# Editing a nanobody against a PncC family amidohydrolase

The target was a PncC family amidohydrolase from Actinomycetes.

Target sequence, possibly a single domain of the protein: MVPKGAVALDPGRHGRGARRATHSAGSPEVARVLADGARERFGADVGVGITGVAGPGGGTEAKPVGYVCFCVTTADGRVIARDPRLPGGRTDIRERSTDVGMHLLLRAARGA

Starting nanobody, numbered sequentially along the chain: QVQLQESGGGLVQAGDSLRLSCAASGRTFSIKYTGWFRQAPGKEREFVAGIFWRIGSTHYADFVKGRFTISRDNVKNTVYLQMNSLKPEDTAVYYCAAMTRFDDLGNPDDYDYWGQGTQVTVSS

All structures and effects on binding described here are a model's predictions, presumably reasonable but never measured.

## 1. I55D

I55D was predicted to be harmful. In the starting design, which remained the parent, I55 in the binder's CDR2 loop rested against target E29. Aspartate replaced a hydrophobic side chain with a negative charge, and the model could no longer place the binder reliably. This version of the loop may have held the new charge too close to that of E29.

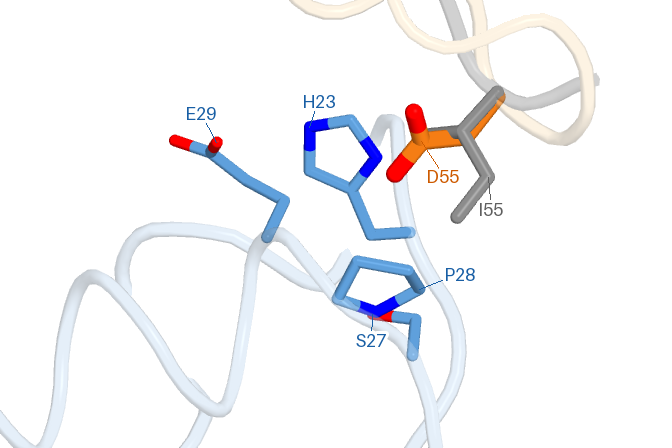
I55D near target H23, S27, P28 and E29, with the old side chain in gray, the new one in orange and target residues in blue. Only one of the repeated predictions is pictured each time, with dashes for its possible hydrogen bonds; the discussion ignores those that don't recur across predictions.

## 2. D103I

The D103I variant was predicted to bind more weakly. Binder D103, in CDR3, hydrogen-bonded backbone to backbone with A81 in a target strand, while its side chain formed salt bridges with target R82 and R107. With isoleucine, the binding mode became uncertain. The result could not separate the loss of charge from the arrival of a branched, hydrophobic group.

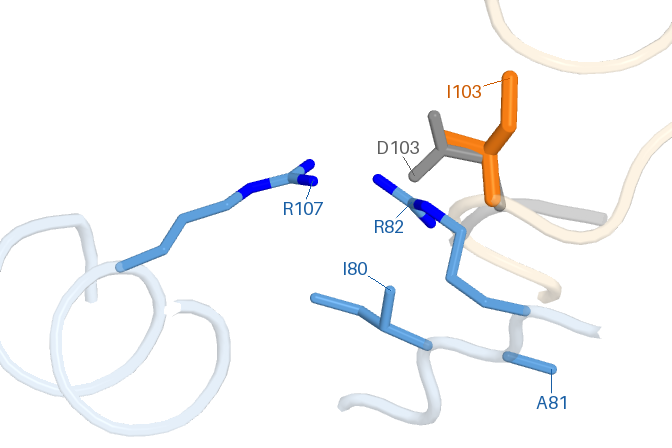
D103I, overlaid on the parent's pose, with target I80, A81, R82 and R107.

## 3. F102W

The predicted effect of F102W was strongly negative. F102 in CDR3 lay against target P28, A81 and D83, spanning a helix and the end of a strand. Tryptophan kept the aromatic character but gave no dependable complex, which suggests that its larger ring system did not fit.

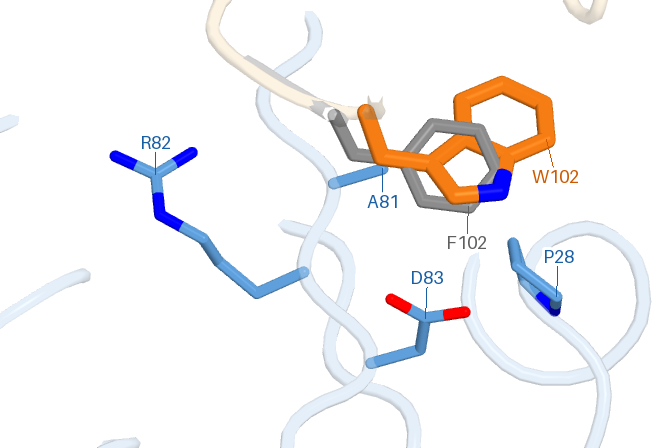
F102W among target P28, A81, R82 and D83.

## 4. R54T

R54T was predicted to be harmless but offered no gain, so it was not kept. In this parent, R54 of CDR2 had no consistent partner on the target. Threonine made a hydrogen bond to target E29, which may have been worth little more than the bonds to water it replaced.

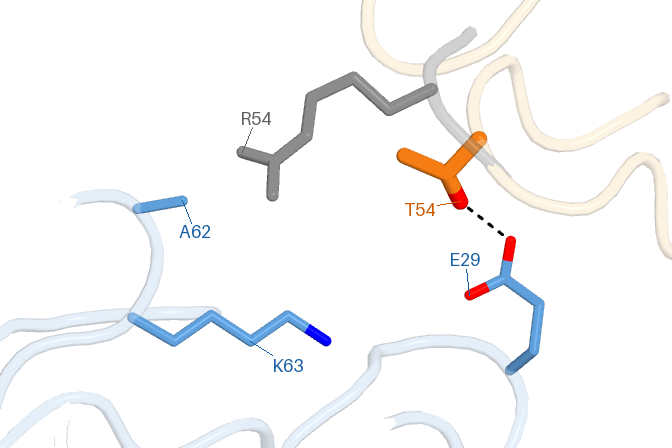
R54T with target E29, A62 and K63.

## 5. L105Q

L105Q was predicted to be very harmful. L105 in CDR3 paired its backbone with that of target V79 and also packed against the valine. Glutamine could in principle make the same backbone bond, yet no convincing complex emerged. Its polar amide was probably a poor substitute for leucine's hydrophobic tip.

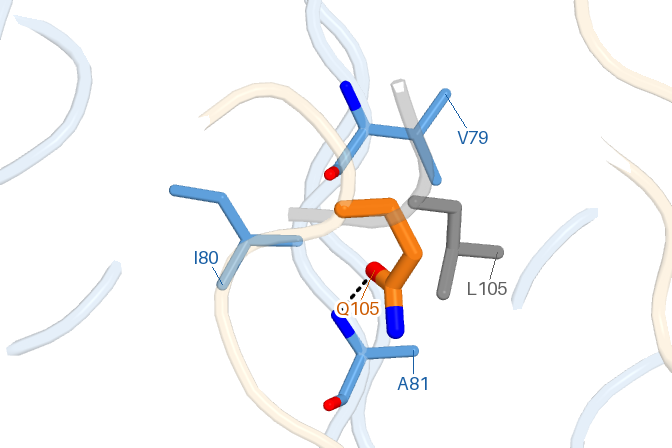
L105Q beside target V79, I80 and A81.

## 6. K32S

With K32S, the nanobody was predicted to bind much more weakly. Binder K32, in CDR1, formed a salt bridge with D83 in a target loop. Serine had neither the reach nor the charge for this pairing, which plausibly explains why the binder's position became uncertain.

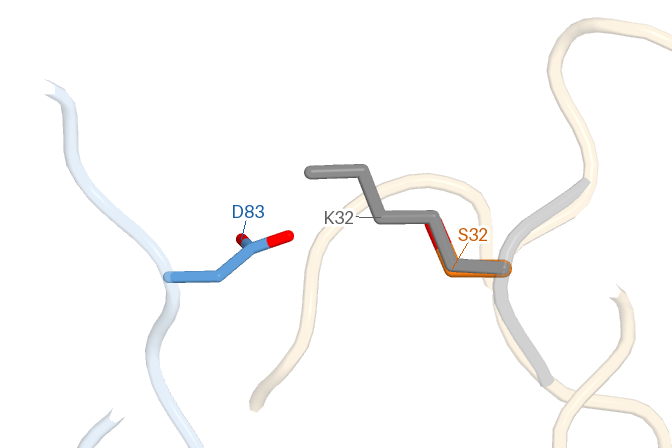
K32S, superimposed on the parent's pose, with target D83.

## 7. D103Q

D103Q had a negative predicted effect. Glutamine kept this CDR3 position polar, but it was longer than aspartate and had no charge to offer target R82 and R107. As with isoleucine, the model found no trustworthy arrangement, so polarity alone was apparently not enough.

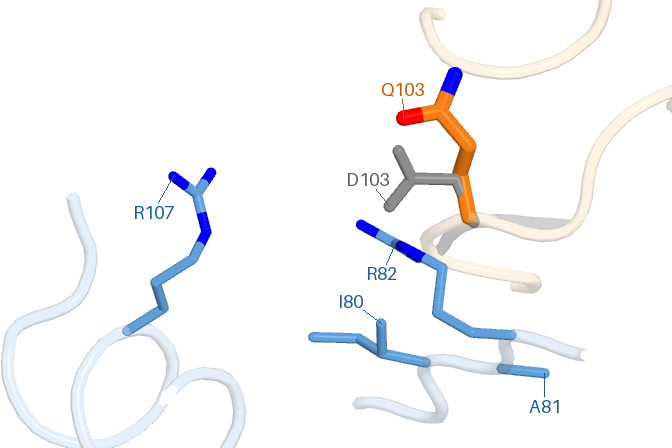
D103Q with target I80, A81, R82 and R107.

## 8. F52I

F52I was predicted to weaken binding greatly. The ring of F52 in CDR2 sat against target P28, and with isoleucine the complex was poorly defined. Aromatic faces often stack well on proline, and a smaller, branched side chain probably could not reproduce that fit.

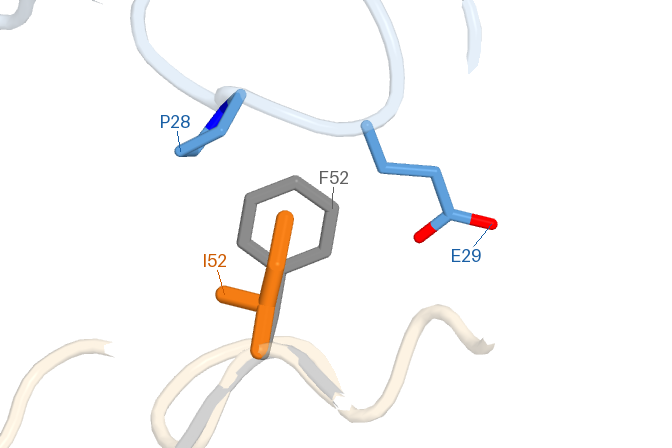
F52I, placed on the parent's pose, with target P28 and E29.

## 9. L105F

The L105F variant was predicted to bind far more weakly. Phenylalanine was hydrophobic, like the leucine that met target V79, but the variant could not be positioned with confidence. Together with L105Q, this suggested that shape mattered at this CDR3 site as well as hydrophobicity.

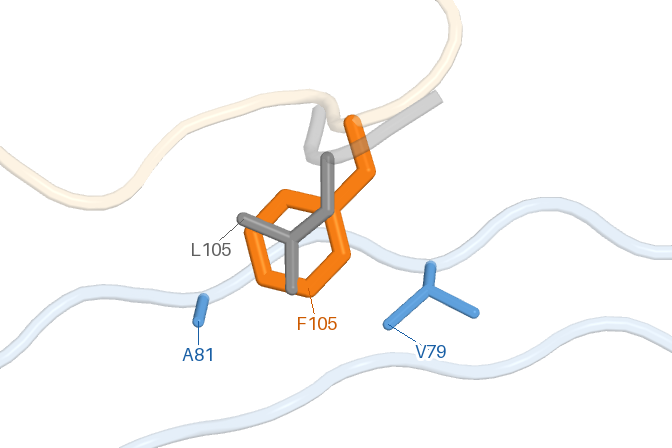
L105F beside target V79 and A81.

## 10. G106E

For G106E, the predicted effect was sharply negative. G106 in CDR3 only grazed target V79, so its contacts did little to explain why glutamate left the binding mode unresolved. Glycine may have allowed a backbone shape, or left room, that neighboring L105 needed.

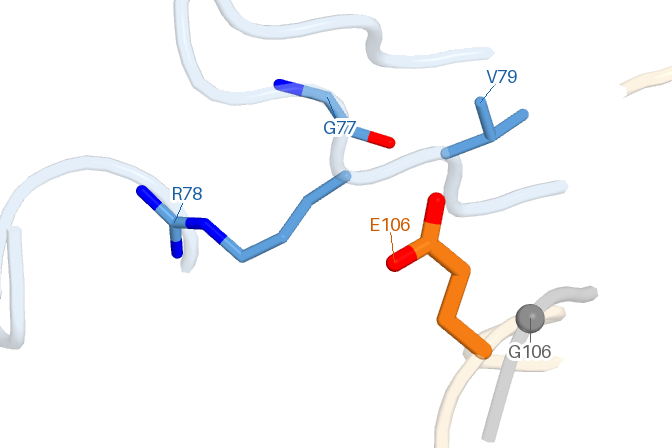
G106E near target G77, R78 and V79.

## 11. S57G

S57G was predicted to be helpful, and the variant became the parent. S57 in CDR2 had leaned on target E29, whereas glycine scarcely reached it. Elsewhere, binder T58 lost a backbone hydrogen bond to target R32, and binder F102 gained contact with target R82. Removing the side chain may have let the nanobody settle into a better position.

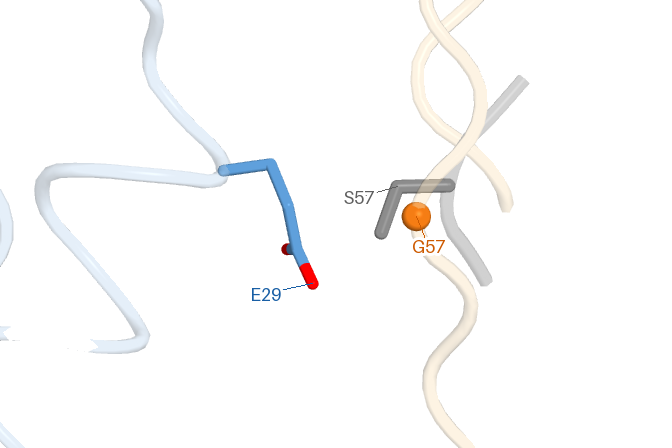
S57G next to target E29.

## 12. I55D

On the parent carrying G57, I55D was predicted to tighten binding and was carried forward. Binder I55 now lay against target P28. The aspartate instead hydrogen-bonded to target S27 and to the backbone of E29, and also nestled against E29.

The start of a helix exposes backbone NH groups that suit a short carboxylate. Since the same edit was predicted to be harmful in variant 1, S57G had presumably made this geometry accessible. An edit's value can depend on the sequence around it.

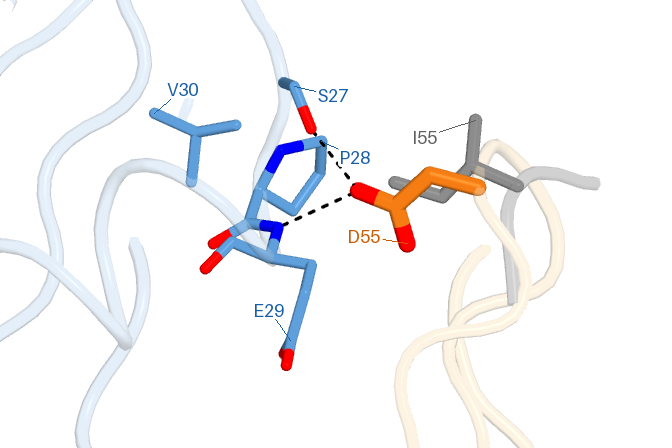
I55D with target S27, P28, E29 and V30.

## 13. D104E

The predicted effect of D104E was neutral, and the parent was retained. D104 in CDR3 formed a salt bridge with target R78 and touched target I80. Glutamate preserved both and added packing against R78, while binder D55 gained packing against target S27. These additions brought no evident benefit.

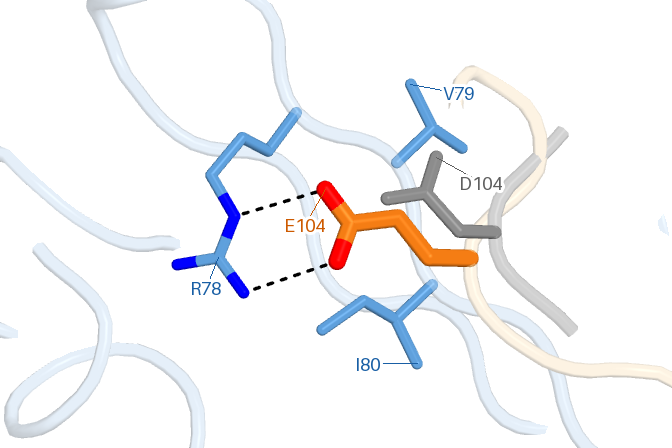
D104E beside target R78, V79 and I80.

## 14. D103Y

D103Y was predicted to be harmful. Tyrosine kept the backbone hydrogen bond to target A81 but lost the salt bridge to target R82, and a new contact between binder L105 and A81 did not compensate. Like isoleucine and glutamine, tyrosine was bulkier than aspartate, so size remained a possible cause.

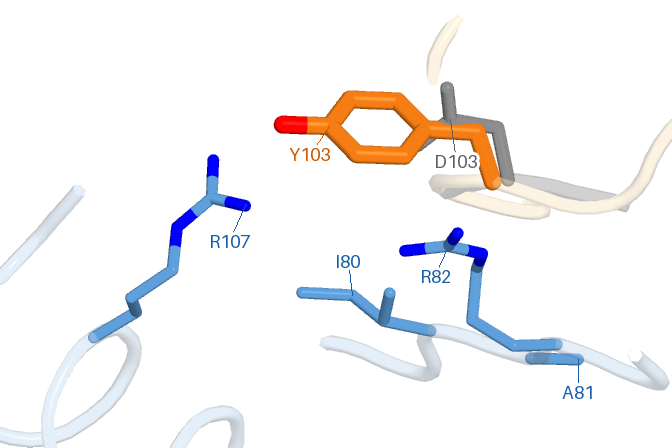
D103Y with target I80, A81, R82 and R107.

## 15. R54S

The R54S variant was predicted to bind more tightly and became the parent. In the preceding parent, binder R54 hydrogen-bonded to target Y67 and the backbone of A62, but also pressed against the positively charged target K63. Serine gave up these contacts and only brushed target P28, while binder D55 gained packing against that proline.

Relief of charge repulsion may have outweighed the lost hydrogen bonds. This would also fit the neutral R54T edit, made when R54 had no steady contact with K63.

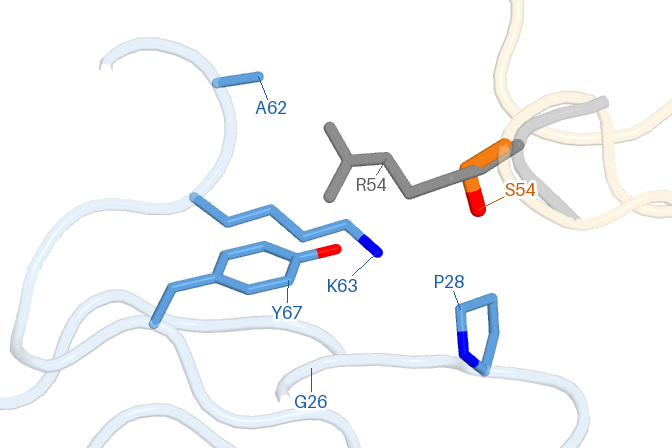
R54S with target G26, P28, A62, K63 and Y67.

## 16. D103A

D103A was predicted to be harmless, though it was not adopted. Alanine retained the backbone hydrogen bond with target A81 and lost the salt bridge to target R82, so the charge appeared dispensable in this parent. Isoleucine, glutamine and tyrosine may therefore have suffered from their bulk, although they were tried on different parents.

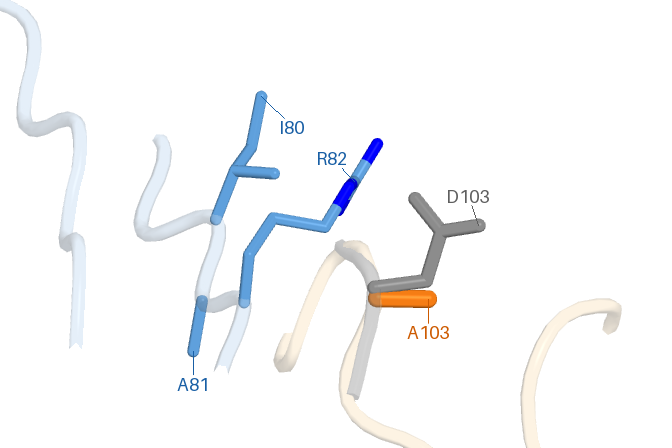
D103A beside target I80, A81 and R82.

## 17. D104E

Repeated on the parent carrying S54, D104E left predicted binding about the same and was not kept. Either acid at this binder position paired with target R78 and lay against target I80. The long, flexible arginine could probably adjust to both lengths.

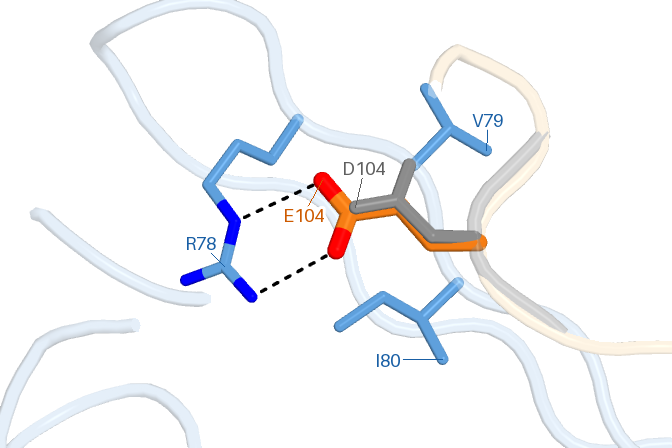
D104E with target R78, V79 and I80.

## 18. L105D

L105D was predicted to be severely harmful. It put a charge where binder L105 had covered target V79, and the model no longer settled on a complex. A carboxylate is costly to strip of water, making it a likely mismatch for this nonpolar patch.

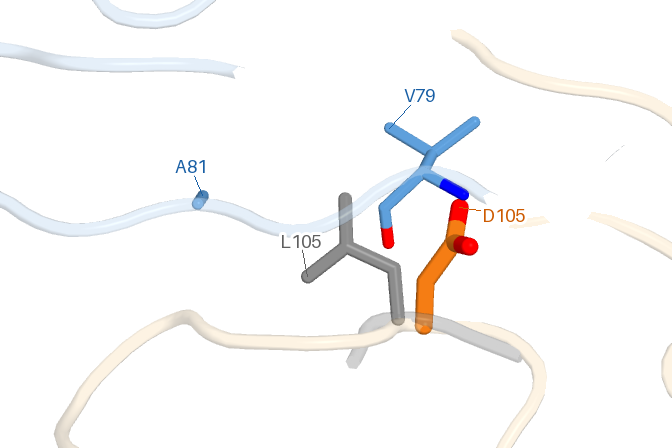
L105D, overlaid on the parent's pose, with target V79 and A81.

## 19. F102L

F102L made little predicted difference, and the parent stayed. Leucine at this CDR3 position still contacted target P28, A81 and D83, though not R82. Nearby, binder F52 reached target A81, binder D103 regained its salt bridge to target R107, and binder D55 traded packing on target P28 for S27. Taken with F102W, this suggested that the site accepted a smaller hydrophobic group more readily than a larger one.

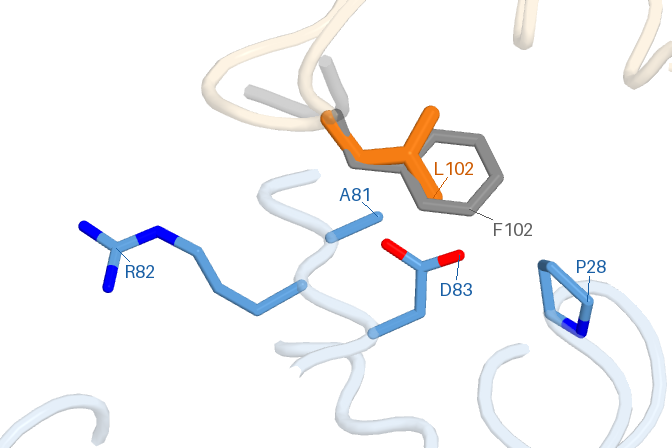
F102L among target P28, A81, R82 and D83.

## What the target wants from a binder

The best design was variant 15, carrying R54S+I55D+S57G. It had a confidently modelled interface and was predicted to bind far more tightly than the starting nanobody.

Final sequence: QVQLQESGGGLVQAGDSLRLSCAASGRTFSIKYTGWFRQAPGKEREFVAGIFWSDGGTHYADFVKGRFTISRDNVKNTVYLQMNSLKPEDTAVYYCAAMTRFDDLGNPDDYDYWGQGTQVTVSS

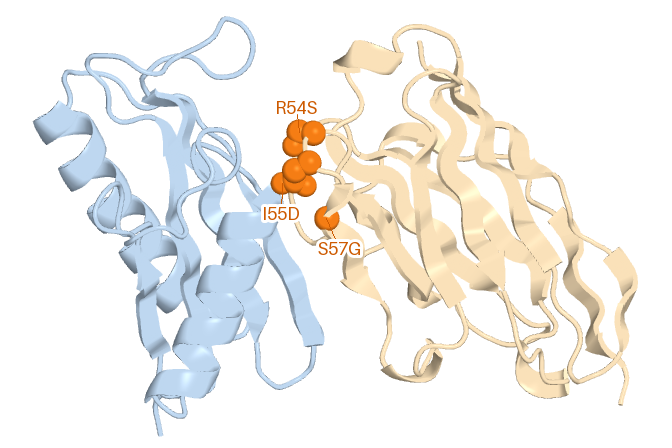
The final complex, with the target in pale blue, the binder in pale orange and side chains that differ from the start as orange spheres.

The predictions favored a CDR3 that ran along the target strand, with binder positions 103 and 105 bonded backbone to backbone with target A81 and V79. Position 105 preferred leucine to the polar, charged and aromatic alternatives tried, and 106 preferred glycine to glutamate. Position 103 accepted aspartate or alanine but none of the larger residues tested, while either acid at 104 served target R78. At 102, phenylalanine or leucine was suitable and tryptophan was best avoided.

Beyond CDR3, the predictions favored keeping binder K32 opposite target D83 and the aromatic F52 against target P28. All the predicted gains came from CDR2: glycine at 57, then aspartate at 55 to meet the start of the target helix, then serine at 54 in place of a positive charge beside target K63. Aspartate at 55 was favored only once glycine occupied 57, so those edits are best carried together.